# A nanobody against a glycosyl hydrolase family 59 lectin domain

The surface this nanobody covers is a stretch of beta strands and adjoining loops, where hydrophobic side chains lie among charged ones. It belongs to a glycosyl hydrolase family 59 C-terminal lectin domain-containing protein. Every structure and binding effect described here is a computational prediction, not a measurement.

Target sequence: MLVTCDVFMENVKSGGVFVAARVDKGGQLVRSATGVFFWVFANGSYKVTNDLAGQLVLAEGLSGTRPFDWHNLSLYVKGQSAYGMLDGRQLWNVTGVSSPKNGWAAIGTYSFELAQFDNFNVLAE

Starting nanobody: QVQLVETGGGLVQPGGSLRLSCTASGFTISDYLMTWYRQAPGKQRELVAVIFNNGGYTNYTDSVRGRFTISRDNTKNMVYLQMNSLKPEDTAVYYCNVAAVRSWGQGTQVTVSS

Predicted complex (target, then binder):
Amino acid sequence: MLVTCDVFMENVKSGGVFVAARVDKGGQLVRSATGVFFWVFANGSYKVTNDLAGQLVLAEGLSGTRPFDWHNLSLYVKGQSAYGMLDGRQLWNVTGVSSPKNGWAAIGTYSFELAQFDNFNVLAE
Amino acid sequence: QVQLVETGGGLVQPGGSLRLSCTASGFTISDYLMTWYRQAPGKQRELVAVIFNNGGYTNYTDSVRGRFTISRDNTKNMVYLQMNSLKPEDTAVYYCNVAAVRSWGQGTQVTVSS
Repeated sequence: MLVTCDVFMENVKSGGVFVAARVDKGGQLVRSATGVFFWVFANGSYKVTNDLAGQLVLAEGLSGTRPFDWHNLSLYVKGQSAYGMLDGRQLWNVTGVSSPKNGWAAIGTYSFELAQFDNFNVLAE
Repeated sequence: QVQLVETGGGLVQPGGSLRLSCTASGFTISDYLMTWYRQAPGKQRELVAVIFNNGGYTNYTDSVRGRFTISRDNTKNMVYLQMNSLKPEDTAVYYCNVAAVRSWGQGTQVTVSS
């Protein structure tokens, strides 16, 4: 599964956005959702989590993402491996992803982010 | 200055083939995921195909899978789209893009008509 989206953060202090794959829950249980979540933040960091709540961190580091600028997030998951691309370049890869079941693709924001999303695409396989 | 120039479009009969080329300048594609999009009149631009920087992974939208092939030549700084078994519904302007580039070139027109 490839999930790709253009993102635009507007909260200069605490802004964040994500793309996700293999999301297992929605509705009333969404706070306990697992999946592969690729976050970027206005402070120029990224995080990869195995859950929406961010309790299971798989990777983190510097992304160079900026508020009031468009970035592309692309997330590829296959088997127990996942790969993240920022602006077309690979930023991270991980193995041992614990959510190998089919699930939903998702986009979203961190807390009080005001964000724009464009060119959201999901490709199976 | 980043520039992507699409060529190879034209008029072709149903069942025919075309090969589109994308020439990149102002950056080196070898580190980048590259993408083809298309836009038919009155429709939203849609993703057609993607290729990873190493060429080891390609993917396609369902409507073109098995008929179109994306490839790249990093030494020439070029991306290609081989289009076989063309159908009238493939008629569109085709654009190549690097992710994050939000200004579109002129594209190349493909018209499939009997």

Numbering runs sequentially along each chain, with no antibody scheme. At the start, the binder's CDR1 meets target M85, G88 and R89, CDR2 covers target L2, Y76 and L123, and CDR3 reaches target D6, W70 and N72. All substitutions are in the binder, and each mutant is compared with the parent sequence, the best design so far.

1. Q: Does the D31Q mutant show enhanced predicted affinity over the parent sequence? A: No, it is comparable. In CDR1, D31 forms a salt bridge with target R89, and the neutral glutamine offers a hydrogen bond instead. The charge pairing appears dispensable, and the parent sequence stays.

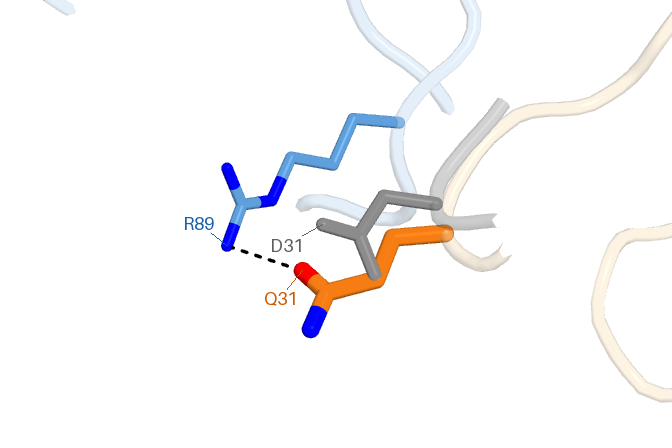
D31Q beside target R89, with the old side chain gray, the new one orange and target residues blue. These views use one predicted model apiece and draw its polar contacts as dashes; only those that persist from model to model count as bonds in the text.

2. Q: D31G, L33Y and A99G together: good idea or bad idea for binding? A: Neither, really. Predicted binding holds steady. The glycines at 31 in CDR1 and 99 in CDR3 only graze the target, giving up a salt bridge to its R89 and packing against its N72. Y33 keeps the leucine's contacts and adds target S74. Gains and losses may cancel, and none of the three is kept.

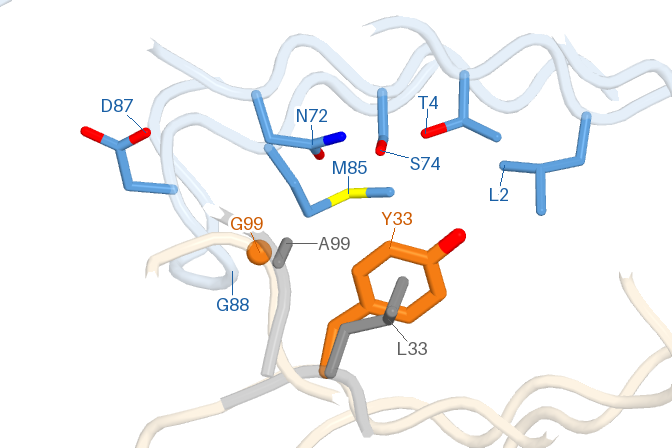
L33Y and A99G near target N72, S74, M85 and G88.

3. Q: True or false: V50K would cost the binder some of its binding. A: True, predicted binding falls sharply. V50 in CDR2 rests against target L2 and L123, while the lysine mutant has no reliable modelled pose. A long, charged side chain probably cannot be buried against these leucines, so valine stays.

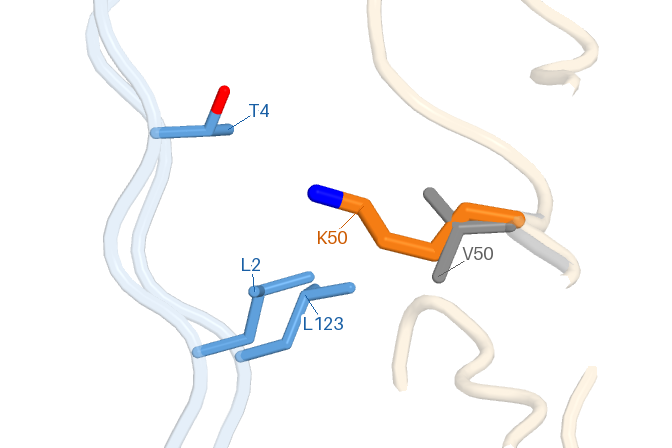
V50K laid onto the earlier design's pose, near target L2, T4 and L123.

4. Q: Does D31T improve recognition of the target? A: No, predicted recognition is unaffected. Threonine loses the salt bridge and merely brushes target G88 and R89. The parent sequence keeps D31, though that bridge again seems to be worth little, perhaps because water competes for both charges.

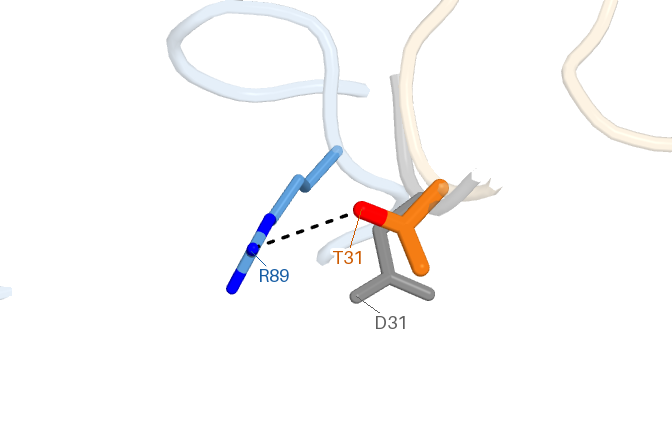
D31T beside target R89.

5. Q: How does L33M affect the bound state? A: The modelled complex is greatly stabilised. Like leucine, methionine at this CDR1 position packs against target M85, and its backbone hydrogen-bonds to that of target G88. Packing on G88 fades, while binder Y57 gains target L2. These modest shifts hardly explain the gain, though a flexible, unbranched side chain may let the surfaces settle together. This mutant becomes the parent sequence.

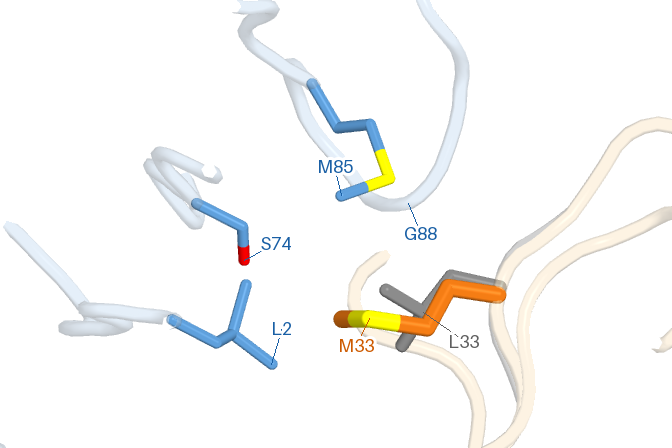
L33M among target L2, S74, M85 and G88.

6. Q: Is the Y32E mutant worse at binding than the parent sequence? A: Yes, it is predicted to be far worse. Y32 in CDR1 lies against target G88 and R89. Glutamate gains a salt bridge to R89, but hydrophobic contacts loosen elsewhere: binder M33 leaves target M85, and binder V50 leaves target L123. Tyrosine stays.

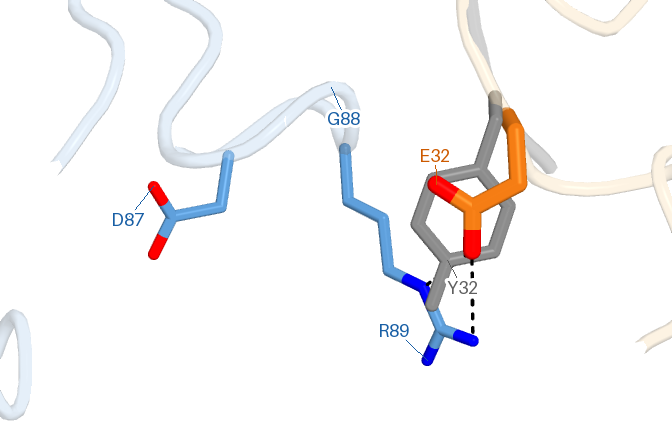
Y32E beside target D87, G88 and R89.

7. Q: Does Y32D enhance predicted affinity? A: No, it diminishes it greatly and is dropped. The shorter acid also trades tyrosine's packing for a salt bridge to target R89, while binder V50 and F52 lose target L123 and L2, respectively. Negative charge may be unwelcome so close to target D87.

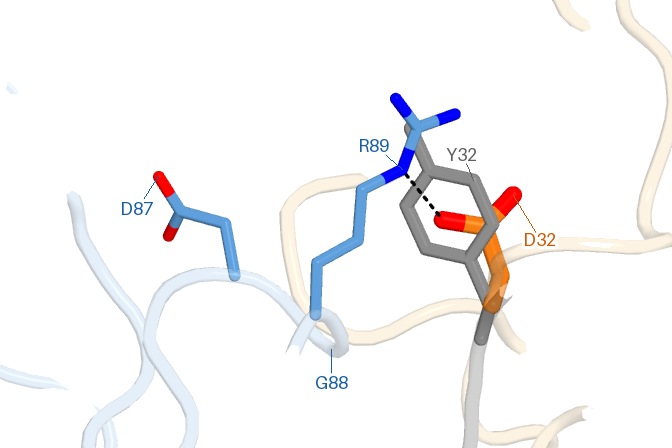
Y32D beside target D87, G88 and R89.

8. Q: D31Y, M33L and N59H together: good idea or bad idea? A: Bad idea; predicted binding drops steeply, leaving no trustworthy pose to inspect. The set removes the acid that pairs with target R89, restores the earlier leucine, and replaces N59 in CDR2, which contacts target L123 and A124. Undoing L33M plausibly contributes, but the effects cannot be separated. The parent sequence stands.

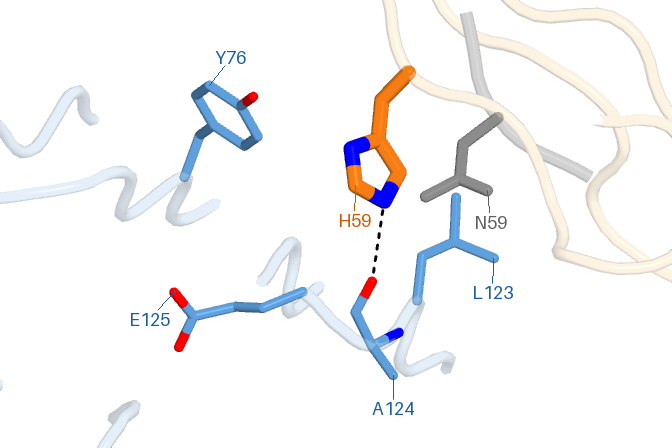
N59H near target Y76, L123, A124 and E125.

9. Q: True or false: Y57R would cost some binding. A: False; predicted binding is retained. Y57 in CDR2 packs against target L2 and Y76, whereas arginine lies against target Y83. The position seems able to swap one packing partner for another, but with no gain, tyrosine stays.

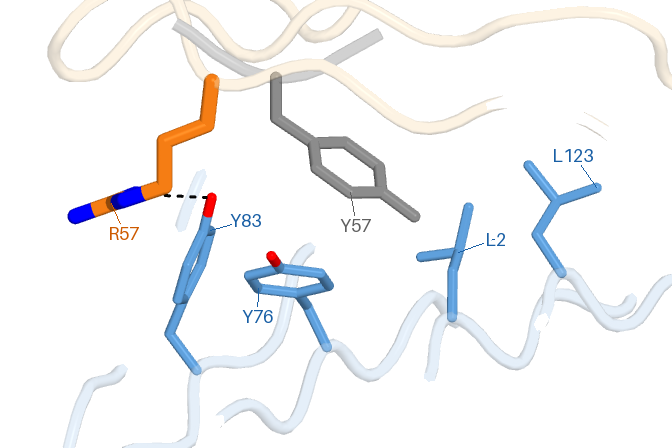
Y57R among target L2, Y76, Y83 and L123.

10. Q: Does F52G improve recognition? A: No, modelled recognition is about the same. F52 in CDR2 touches target L2, Y76, Y83 and M85, and glycine holds on to none of them. New hydrogen bonds, from binder R65 and A100 to the backbone of target A124 and D87 respectively, may compensate, but the contacts don't fully explain this tolerance. F52 remains.

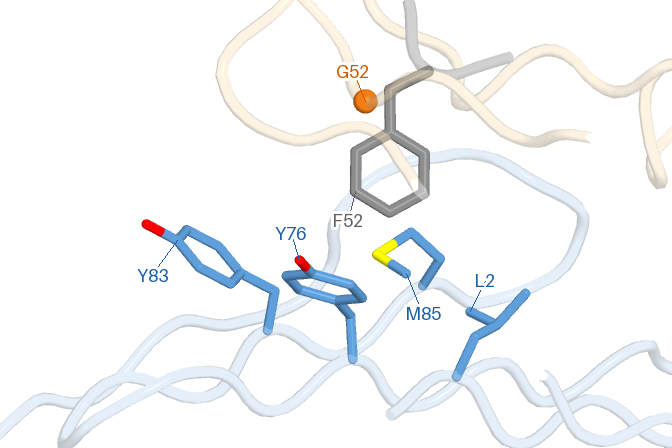
F52G near target L2, Y76, Y83 and M85.

11. Q: What does M33I do to the bound state? A: It is strongly destabilised in the model. Isoleucine keeps the packing on target M85 and the backbone bond to target G88, yet binder V50 loses target L123, and binder F52 loses target L2 and Y83. Branching near the backbone may nudge these neighbours out of place. Methionine, which outperforms both isoleucine and leucine, stays.

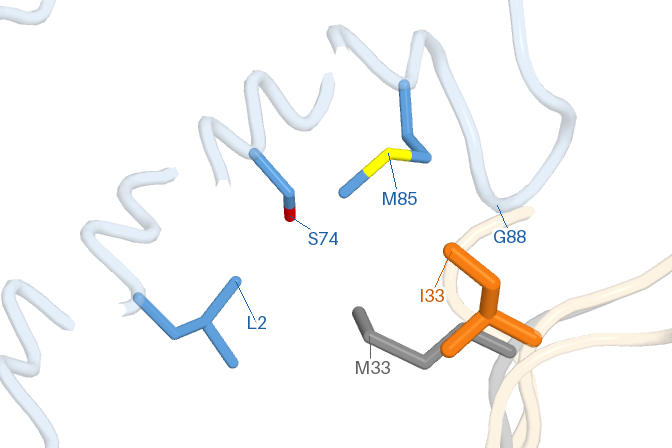
M33I among target L2, S74, M85 and G88.

12. Q: Is the N59F mutant a worse binder than the parent sequence? A: No, it is predicted to be better. N59 packs on target L123 and hydrogen-bonds to the backbone of target A124. Phenylalanine gives up that bond but spreads across target L2, Y76, L123, A124 and E125, and binder Y60 gains a backbone bond to A124. A broad ring seems to suit this largely hydrophobic patch, and the mutant becomes the parent sequence.

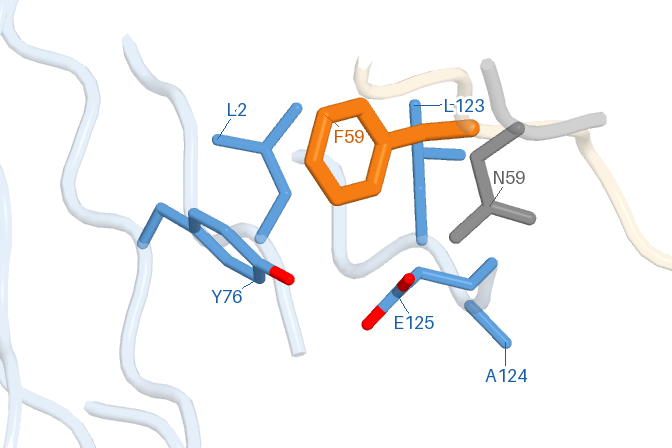
N59F among target L2, Y76, L123, A124 and E125.

13. Q: Does Y32F enhance predicted affinity? A: No, it is comparable. Phenylalanine lies against target G88 and R89 just as tyrosine does, suggesting that the hydroxyl contributes little. The parent sequence is unchanged.

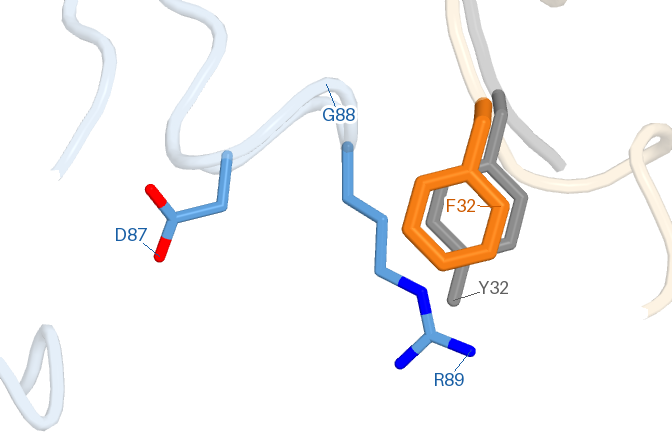
Y32F beside target D87, G88 and R89.

14. Q: Y32T: good idea or bad idea? A: Neither; computed binding holds level. Threonine replaces the ring's packing with a hydrogen bond to the backbone of target G88. Tyrosine stays, but even a small neutral residue appears to serve here.

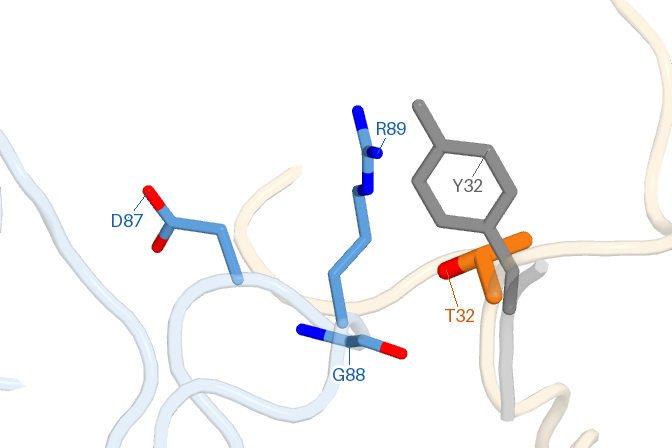
Y32T beside target D87, G88 and R89.

15. Q: True or false: Y32E would cost binding now that F59 is present. A: True, predicted binding is lost, though less severely than before. Glutamate again swaps packing for a salt bridge to target R89 and is dropped. Since threonine is tolerated, the likely culprit is the charge rather than the missing ring.

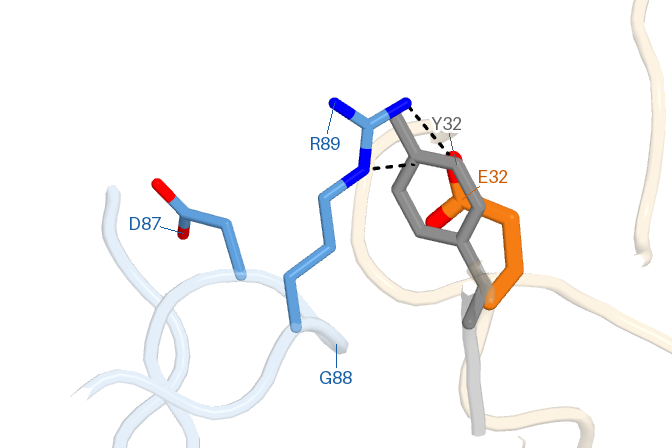
Y32E in the F59 background, beside target D87, G88 and R89.

16. Q: Do D31H, Y32T and A100P together improve recognition? A: Yes, predicted recognition improves. H31 and T32 give up the salt bridge and packing at target R89, keeping only faint contact with that loop. In CDR3, A100 scarcely reaches target D87, whereas proline nestles against target D6, W70, H71, N72 and D87. Binder V101 gains a backbone hydrogen bond to target D6, and binder R102 moves its salt bridge from there to target D69. Proline may brace the loop in a fitting shape, but it is never tested alone. All three substitutions enter the parent sequence.

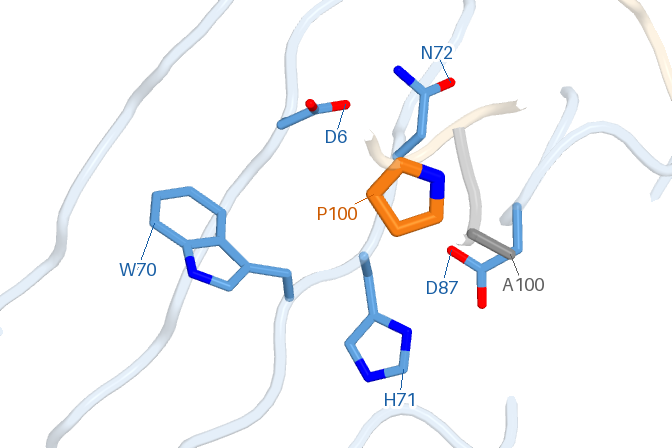
A100P among target D6, W70, H71, N72 and D87, with the old binder laid onto the new pose.

17. Q: How do T58I, F59L and P100N affect the bound state? A: The predicted complex is strongly destabilised. In CDR2, I58 loses threonine's faint contact with target A124 and E125. L59 keeps most of phenylalanine's partners but loses target A124, as do binder Y60 and R65. Of proline's partners, N100 retains only target D87. Packing thins in two regions at once, so no single substitution can be blamed, and none is kept.

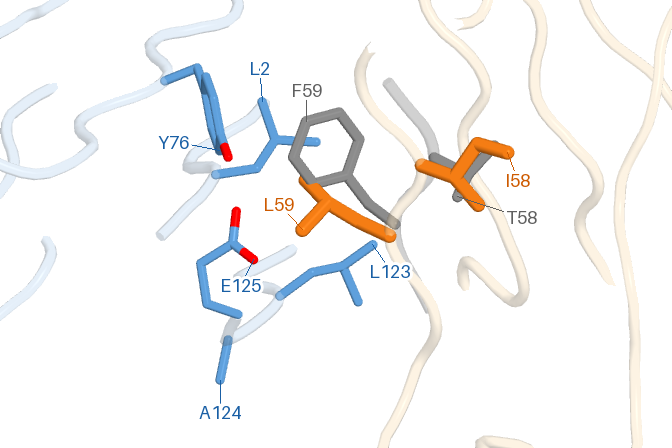
F59L and T58I near target L2, Y76, L123, A124 and E125.

The best design is mutant 16, which carries D31H, Y32T, L33M, N59F and A100P. It has a confidently modelled interface and is predicted to bind far better than the starting nanobody.

Final sequence: QVQLVETGGGLVQPGGSLRLSCTASGFTISHTMMTWYRQAPGKQRELVAVIFNNGGYTFYTDSVRGRFTISRDNTKNMVYLQMNSLKPEDTAVYYCNVAPVRSWGQGTQVTVSS

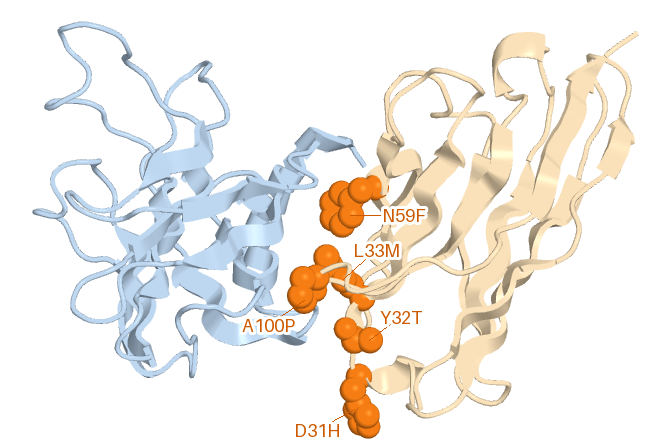
The final complex, with the target pale blue, the binder pale orange and side chains that differ from the start as orange spheres.

So what does this target want from a binder? The predictions favor flexible, unbranched methionine at binder position 33, against target S74 and G88. They favor a small hydrophobic residue at 50, over target L2 and L123, and an aromatic ring at 59, spanning those leucines and target Y76. Proline at 100 fits the target's W70 and N72 region, though its support comes only from combined substitutions. Binder positions 31, 52 and 57 look more forgiving, and 32 accepts the neutral residues tried, large or small.

The predictions argue against lysine at 50, branched leucine or isoleucine at 33, and an acid at 32. On this surface, well-fitted packing appears to count for more than a salt bridge to target R89.